# Swaps in a nanobody designed against a DNA repair methyltransferase

The target is methylated-DNA--protein-cysteine methyltransferase from Actinomycetes: MTQLDTAPARLSPAEPSVAEPPAASAVARLTTASPLGRIVVEGDGSAITRLEIERAGALSTDGLPDAPDDLTRRAVDQLGEYFSGSRHDIDVPVRLTGTRFQRAIWEGLRAIPFGATRSYGELGRDTGRATAGRAVGGAVGANPVPLIVPCHRVLASDQRITGYSAGDGVPTKVWLLDHEGIAHR

The starting binder is a 120-residue nanobody: QVQLQESGGGLVQAGGSLRLSCAASGSIRVFVNTDWDRQAPGKQRELVATITGLGITKYADSVKGRFTISRDNAKNTVYLQMNSLKPEDTAVYYCNALKWLGVAGTKRYWGQGTQVTVSS

Structure prediction before any mutation:
Amino acid sequence: MTQLDTAPARLSPAEPSVAEPPAASAVARLTTASPLGRIVVEGDGSAITRLEIERAGALSTDGLPDAPDDLTRRAVDQLGEYFSGSRHDIDVPVRLTGTRFQRAIWEGLRAIPFGATRSYGELGRDTGRATAGRAVGGAVGANPVPLIVPCHRVLASDQRITGYSAGDGVPTKVWLLDHEGIAHR
Amino acid sequence: QVQLQESGGGLVQAGGSLRLSCAASGSIRVFVNTDWDRQAPGKQRELVATITGLGITKYADSVKGRFTISRDNAKNTVYLQMNSLKPEDTAVYYCNALKWLGVAGTKRYWGQGTQVTVSS
Repeated sequence: MTQLDTAPARLSPAEPSVAEPPAASAVARLTTASPLGRIVVEGDGSAITRLEIERAGALSTDGLPDAPDDLTRRAVDQLGEYFSGSRHDIDVPVRLTGTRFQRAIWEGLRAIPFGATRSYGELGRDTGRATAGRAVGGAVGANPVPLIVPCHRVLASDQRITGYSAGDGVPTKVWLLDHEGIAHR
Repeated sequence: QVQLQESGGGLVQAGGSLRLSCAASGSIRVFVNTDWDRQAPGKQRELVATITGLGITKYADSVKGRFTISRDNAKNTVYLQMNSLKPEDTAVYYCNALKWLGVAGTKRYWGQGTQVTVSS
């Protein structure tokens, strides 16, 4: 029994029946529902390269067909397990394109376990970036693969939420922190 | 595997109020959405109100301003507060929730329904 919503019919979840096959360099894409709204996951065949959580009901990929592969399906299945509480780590390869500084920060994010946090200052120091305080926040916000690269696990040193660039912003981050049992202000 | 149990239905005079409750057997925080639908005799089931995992609400035009959907995550319960009730609100009201199952898609779970009867 399909859900009925006042929004237009749309979500033929997960299955393009006539999508063109991806070329070797083409983007694999899978769009799915979640408690945070729709999520689209993209990859290059060997690694996940982008994740977007819908904002105000929209994804940047609206109007594009899904073209899933084994990796995007695996990522979506693991996200489902994460949301259900049966999985803490999302174990898929990622490929993060950015400056050397951004990649260092994003690697630092990947080391933060479920239920734990780092401050922006700690993250900077742990990645050898002691003089880059303001820039650390910018790199955290520029994370191309939220959830899998857990930028929601960064708080101010007094445990305050100072922002979130994915999904519907601060409410999305609050949901994730509460899901992981992380105290926040 | 999700069980939903409605309560709070009954007979009420026009202009009155009722609060419906939908108790879930597990955490409601992880649902994609939870909806109240209704079905009047001889009519198709219609969506009345929805609340998303982030707490965003939407309403059918026929109930906007009179009905409020809300939730209490600690009690795993979703509510429908119905004010200024009219005879045309008479229906069986169904709680239903959408759970995401990953690549397998989504599954919607339904309660058994609770009768609301509004007399003139």

The target site spans the strand and loop from Leu30 to Leu36, a helix running through Arg73 to Phe83, and a stretch from Asp168 to His179 that includes Trp175. Numbering is sequential along each chain, with no antibody scheme applied.

All structures and outcomes here are computed, and none has been confirmed by experiment. Each design is compared with the parent sequence, the best so far, and every swap is in the binder.

## p.Leu98Thr and p.Trp100Tyr

What happens when two CDR3 residues shrink? Leu98 has no steady target contact, while Trp100 hydrogen-bonds to target Thr32 and the Ala33 backbone and lies against Ser34, Val76, Leu79, Gly80 and Phe83.

The design is predicted to bind better and becomes the parent sequence. In a shifted pose, Tyr100 keeps the Thr32 bond and gains one to the target's Val76 backbone, while Thr98 makes no steady contact. The smaller ring may fit more easily, though this pair cannot assign credit.

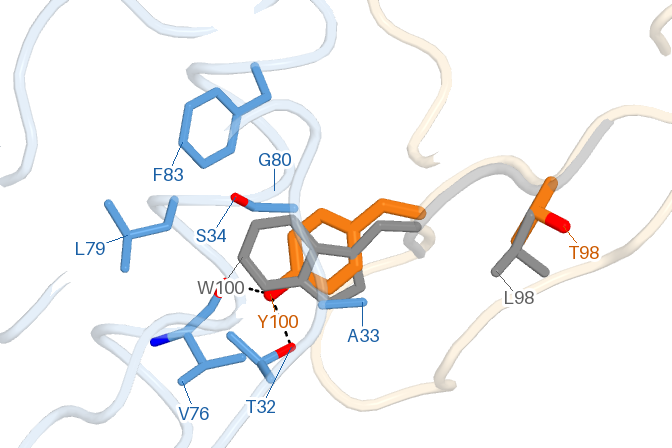
p.Trp100Tyr and p.Leu98Thr, with old side chains in gray, new ones in orange and target residues, including Thr32, Val76 and Phe83, in blue. Each close-up shows one of several predicted models, with close polar atoms joined by dashes; only those that persist from model to model count as bonds in the text.

## p.Phe31Tyr

Does a hydroxyl matter on CDR1's Phe31, which only grazes target Pro35?

Predicted binding is about the same, and the parent sequence stays. Tyr31 also just grazes Pro35, so the hydroxyl apparently finds no partner.

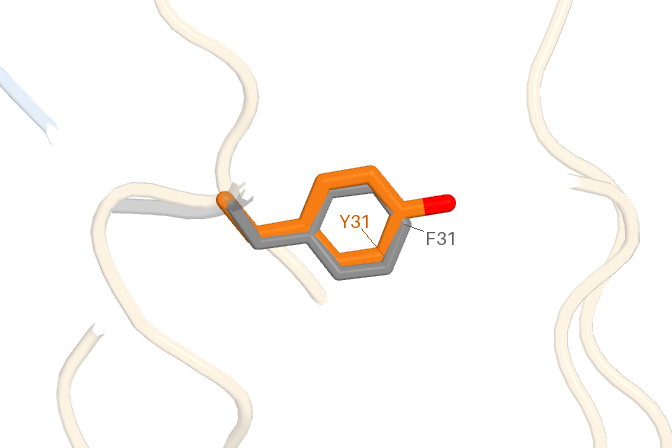
p.Phe31Tyr, with no target residue close enough to draw.

## p.Arg29Gln and p.Leu54Asn

Can amides replace Arg29 and Leu54? Arg29 hydrogen-bonds with target Trp175 and contacts Asp178. Leu54, in CDR2, rests on target Leu36 and Trp175 and forms a backbone bond with Pro35.

The pair is predicted to impair binding severely, and no reliable pose emerges. Polar asparagine may suit that hydrophobic patch poorly, but either swap could be responsible.

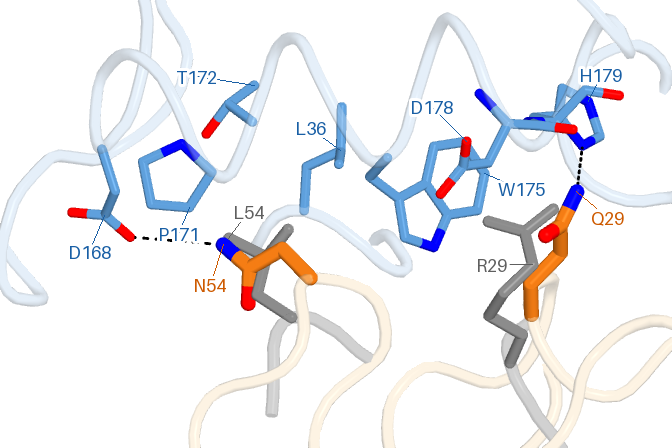
p.Leu54Asn and p.Arg29Gln near target Leu36, Trp175 and Asp178.

## p.Leu101Ser

What if Leu101, which brushes target Asp77, becomes small and polar?

The prediction hardly moves, so the swap is not kept. Ser101 has no steady contact, suggesting that the leucine contributes little.

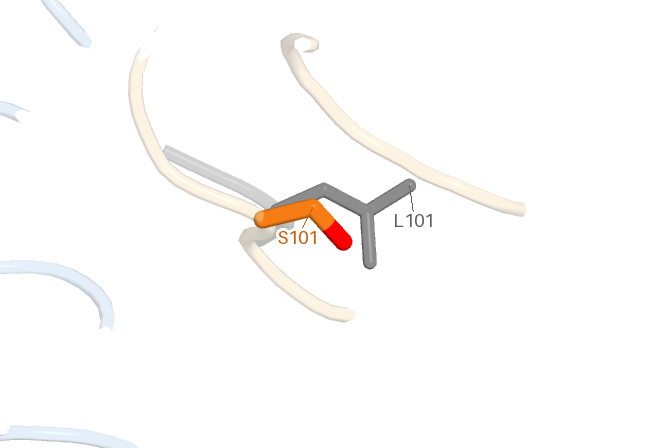
p.Leu101Ser, with no target residue within drawing range.

## p.Arg29Glu and p.Phe31Trp

How does reversing the charge of Arg29, beside target Trp175 and Asp178, combine with enlarging Phe31 at the edge of Pro35?

This design comes out behind in the prediction. Glu29 scarcely reaches Trp175, Trp31 has no steady contact, and binder Tyr100 loses target Thr32, although binder Ile56 gains Asp168. Repulsion between Glu29 and Asp178 is plausible, but the tryptophan could also contribute.

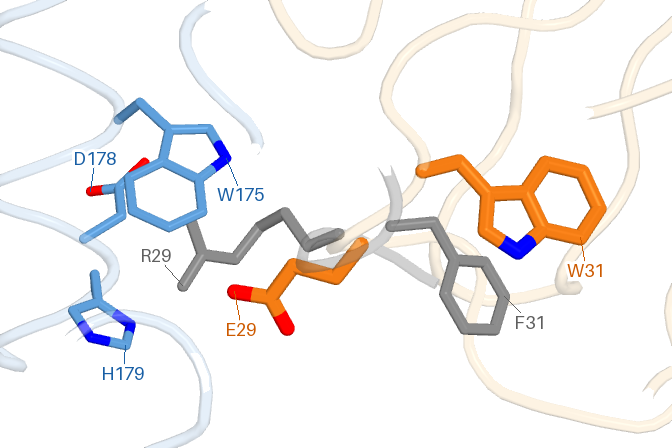
p.Arg29Glu and p.Phe31Trp beside target Trp175, Asp178 and His179.

## p.Tyr100Trp

What does restoring tryptophan alone do? Tyr100 bonds to target Thr32 and the Val76 backbone and sits against Ala33, Gly80 and Phe83.

The swap is predicted to destabilize the complex. Trp100 touches more of the target, including Leu79, but exchanges the Val76 backbone bond for one to Ala33. With Thr98 held constant, tyrosine is favored, perhaps because the larger ring crowds the groove.

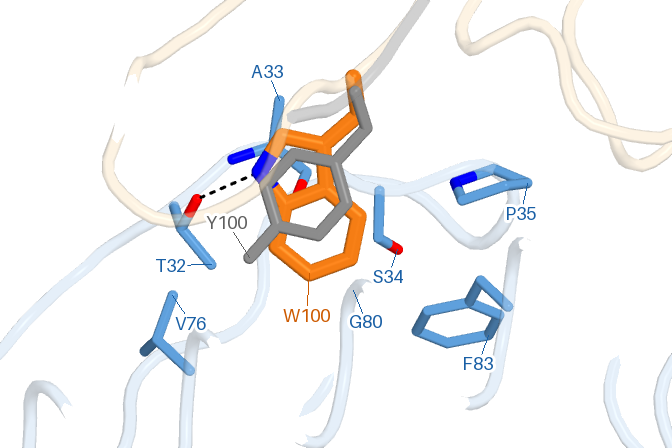
p.Tyr100Trp among target Thr32, Ala33, Val76 and Phe83.

## p.Tyr100Trp and p.Val103Arg

What if Tyr100, between target Thr32 and Phe83, becomes tryptophan while Val103 becomes arginine? The valine lies on target Arg73, Val76 and Asp77, with a backbone bond to Asp77.

The design is predicted to bind more weakly. Arg103 forms a salt bridge with Asp77 but gives up Arg73 and Val76, and Trp100 loses Thr32. The new charge pair apparently cannot offset those losses.

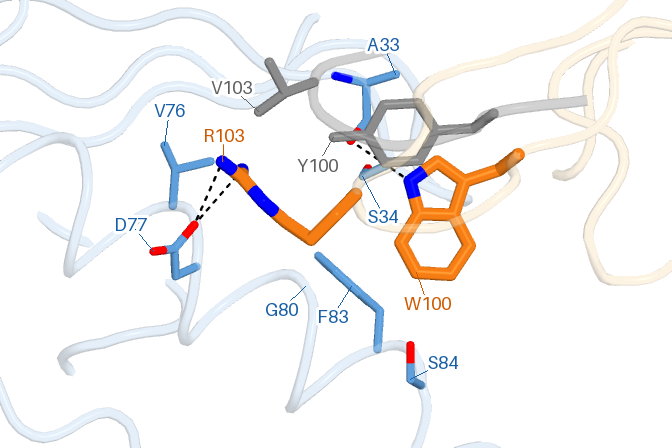
p.Tyr100Trp and p.Val103Arg near target Ala33, Asp77 and Phe83, with the old binder laid onto the new pose.

## p.Gly102Ala

Is there room for a methyl group at Gly102, which skims target Thr32, Val76 and Asp77?

Predicted binding is far worse. Ala102 lightly meets Asp77, Gly80 and Glu81, while binder Tyr100 loses target Ala33 and Phe83, and binder Val103 loses Arg73. Even a methyl may push CDR3 out of place against the helix.

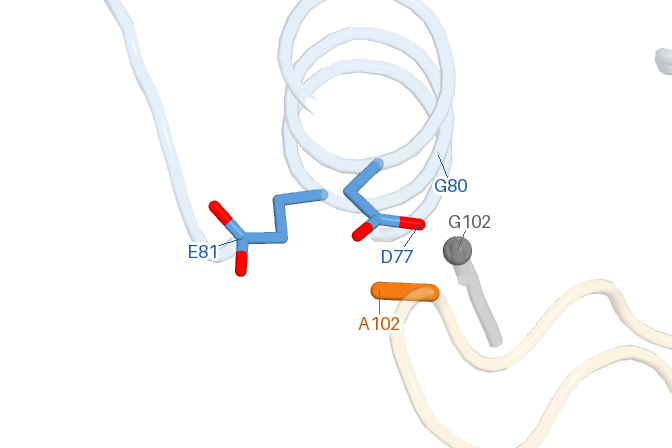
p.Gly102Ala beside target Asp77, Gly80 and Glu81, with the old binder laid onto the new pose.

## p.Phe31Leu and p.Gly53Pro

What follows from changing two light contacts, Phe31 with target Pro35 and Gly53 with Pro35 and Trp175?

The design falls far behind in the prediction and has no dependable pose. Proline may forbid a backbone shape that CDR2 needs, though the swaps are not separated.

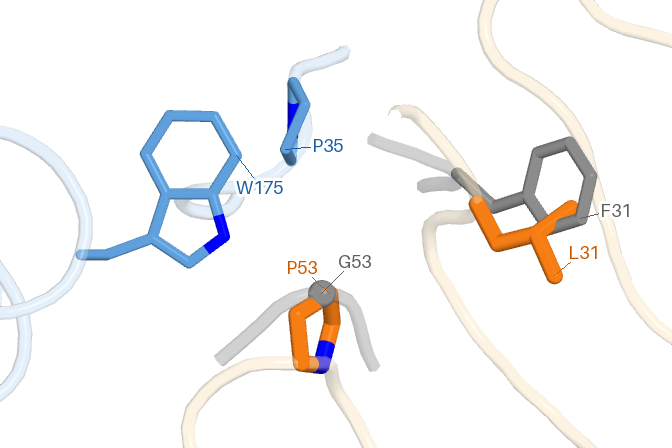
p.Gly53Pro and p.Phe31Leu near target Pro35 and Trp175.

## p.Val32Ile and p.Tyr100Trp

How does extra bulk fare at binder Val32 and Tyr100, which both touch target Ala33?

It is predicted to impair binding. Ile32 keeps the valine's contacts with Ala33 and Ser34, and Trp100 again lacks the Val76 backbone bond. The tryptophan alone could account for this result.

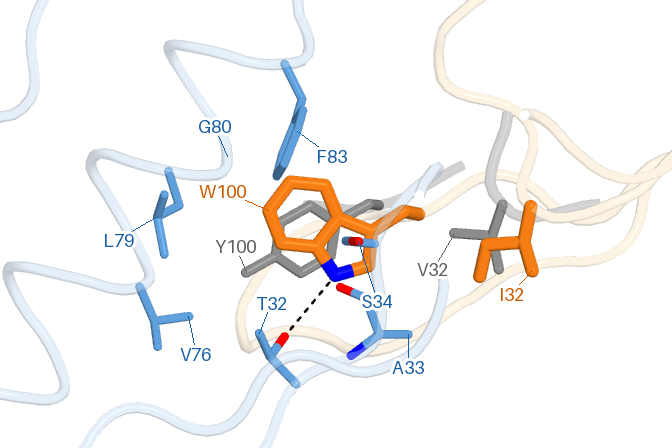
p.Tyr100Trp and p.Val32Ile with target Ala33, Ser34 and Phe83.

## p.Gly53Arg and p.Gly102Ala

Can both glycines take side chains, Gly53 near target Pro35 and Trp175, and Gly102 near Val76 and Asp77?

The pair is predicted to destabilize the complex greatly, leaving no trustworthy pose. Ala102 is already costly alone, so the arginine's share is unknown.

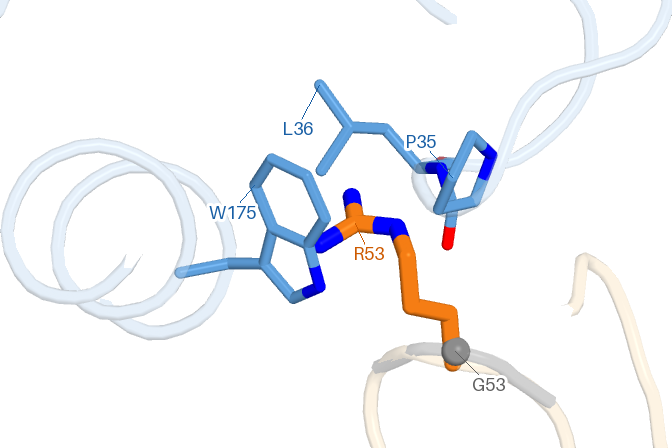
p.Gly53Arg near target Pro35, Leu36 and Trp175, with the variant laid onto the earlier design's pose.

## p.Arg29Ala and p.Val103Tyr

What about trimming Arg29, at target Trp175 and Asp178, while enlarging Val103, on Arg73, Val76 and Asp77?

The prediction is essentially level, and the parent sequence stands. Ala29 keeps its backbone bond to Trp175. Tyr103 keeps Arg73 and its backbone bond to Asp77, and reaches target Leu30. Those backbone bonds may matter more than either side chain, unless opposing effects cancel.

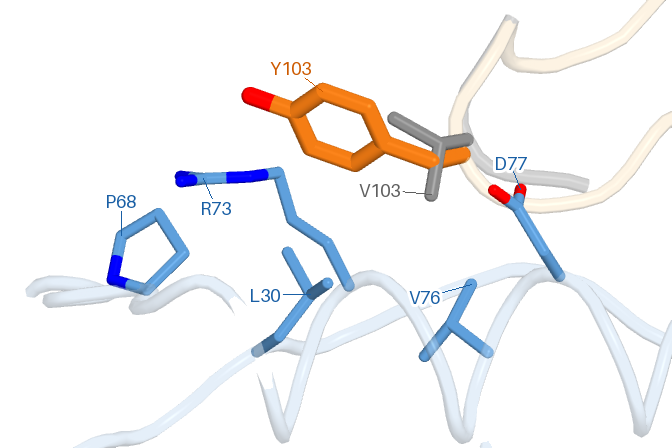
p.Val103Tyr among target Leu30, Arg73, Val76 and Asp77.

## p.Gly102Leu

How does leucine fare in place of Gly102, with its faint contacts to target Val76 and Asp77?

The design is predicted to bind much more weakly. Leu102 presses on Asp77, Gly80 and Glu81, but the pose shifts, binder Tyr100 loses target Thr32, and binder Arg29 no longer lies against Trp175. The added bulk seems to displace the binder.

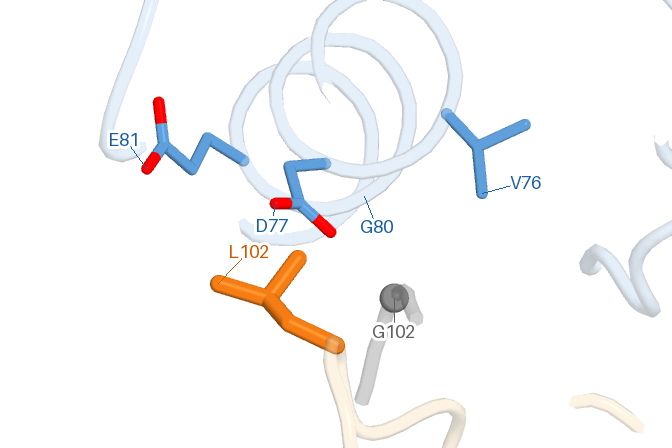
p.Gly102Leu against target Val76, Asp77, Gly80 and Glu81.

## p.Arg29Thr and p.Phe31Met

What if Arg29, against target Trp175 and Asp178, becomes threonine, and Phe31, bordering Pro35, becomes methionine?

The design comes out ahead in the prediction, and both swaps enter the parent sequence. Thr29 retains only the backbone bond to Trp175, and Met31 still just grazes Pro35. The contacts do not explain the gain, and neither swap is tested alone.

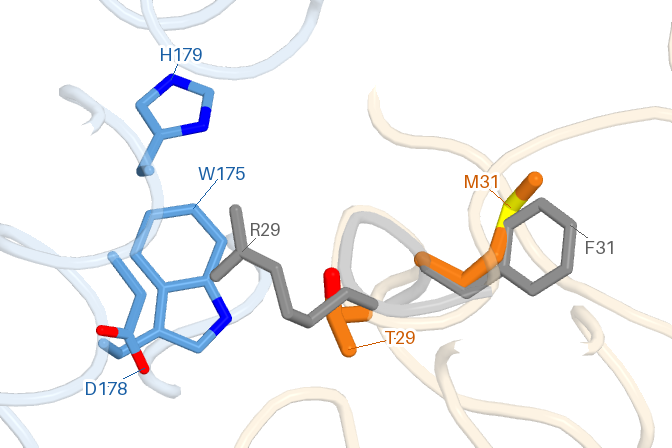
p.Arg29Thr and p.Phe31Met near target Trp175, Asp178 and His179.

## p.Val32Ile and p.Tyr100Trp with Thr29 and Met31

How does this pair behave in the updated parent sequence, where binder Val32 and Tyr100 both contact target Ala33 and Ser34?

It is predicted to bind far worse. The pose shifts, Ile32 loses Ser34, and Trp100 spreads onto target Leu79 without the Val76 backbone bond. Two larger neighbors may be competing for the same space.

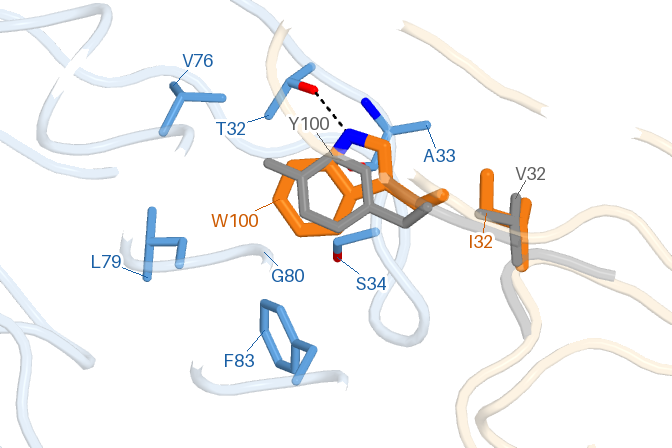
p.Tyr100Trp and p.Val32Ile around target Ala33, Ser34, Leu79 and Phe83.

## p.Gly102Ser

Would a small polar residue suit position 102, where glycine skims target Thr32, Val76, Asp77 and Gly80?

The swap is predicted to impair binding severely, and the pose becomes uncertain. Alanine, leucine and serine all fare badly here, suggesting a need for glycine's small size or backbone freedom.

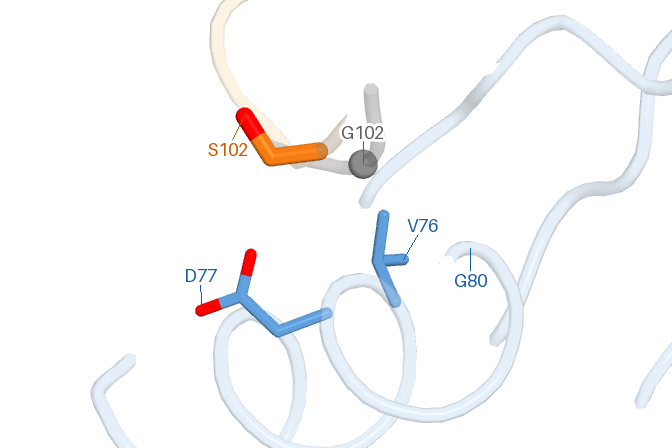
p.Gly102Ser near target Val76, Asp77 and Gly80.

## p.Gly53Leu

What does a single swap do at Gly53, in light contact with target Pro35 and Trp175?

The prediction puts it far behind. Leu53 rests on Pro35 and the pose shifts. Despite new contacts elsewhere, binder Thr29 loses its Trp175 bond and binder Val32 leaves target Ala33 and Ser34. Tight space would explain this and fit the proline and arginine designs too.

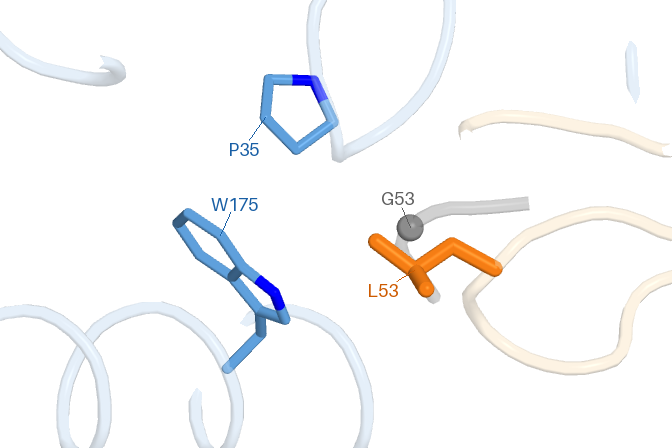
p.Gly53Leu beside target Pro35 and Trp175.

## p.Tyr100Leu

What happens without a ring at position 100? Tyr100 bonds to target Thr32 and the Val76 backbone and contacts Ala33, Ser34, Gly80 and Phe83.

The design is predicted to bind more tightly and becomes the parent sequence. Leu100 touches only Ala33 and Gly80, with neither hydrogen bond, so contacts alone do not explain the gain. The order of leucine, then tyrosine, then tryptophan suggests that a compact side chain seats more easily.

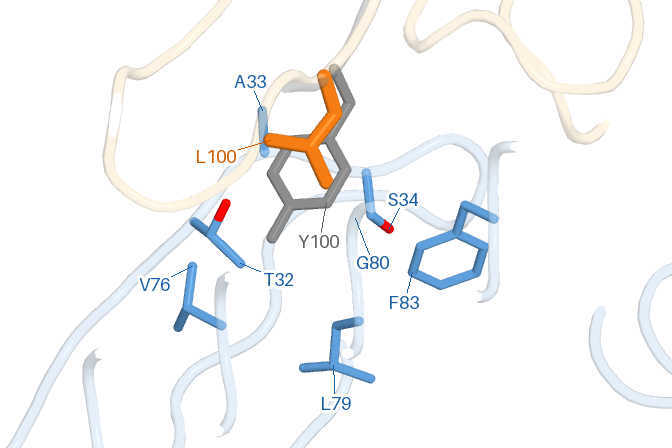
p.Tyr100Leu among target Ala33, Val76, Gly80 and Phe83.

## What the predictions favor

The best design overall carries p.Arg29Thr, p.Phe31Met, p.Leu98Thr and p.Trp100Leu. It is predicted to bind far better than the starting nanobody, with a confidently modelled interface.

Its sequence is: QVQLQESGGGLVQAGGSLRLSCAASGSITVMVNTDWDRQAPGKQRELVATITGLGITKYADSVKGRFTISRDNAKNTVYLQMNSLKPEDTAVYYCNATKLLGVAGTKRYWGQGTQVTVSS

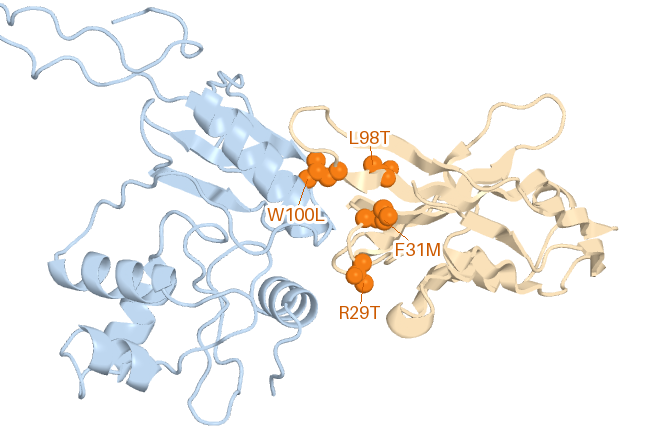
The whole final complex, with the target in pale blue, the binder in pale orange and side chains that differ from the start as orange spheres.

What does this target want from a binder? The predictions favor a close fit held by backbone hydrogen bonds and modest hydrophobic side chains. Binder Thr29 and Gly53 bond through their backbones to target Trp175, Leu54 to Pro35, and Val103 to Asp77. Leu54 also covers target Leu36 and Trp175, and Val103 lies along Arg73 and Val76. Binder Val30 meets target Phe83, and Val32 meets Ala33 and Ser34.

At binder position 100, compact leucine is favored over either ring, while positions 53 and 102 favor glycine. A small neutral residue suffices at 29, and the peripheral positions 31 and 101 tolerate some change.

The predictions argue against replacing either glycine or restoring Trp100. Glu29, Asn54, Ile32 and Arg103 also warrant caution, though each appears only alongside another swap. On this surface, added contacts often come with weaker predicted binding when they disturb the existing fit.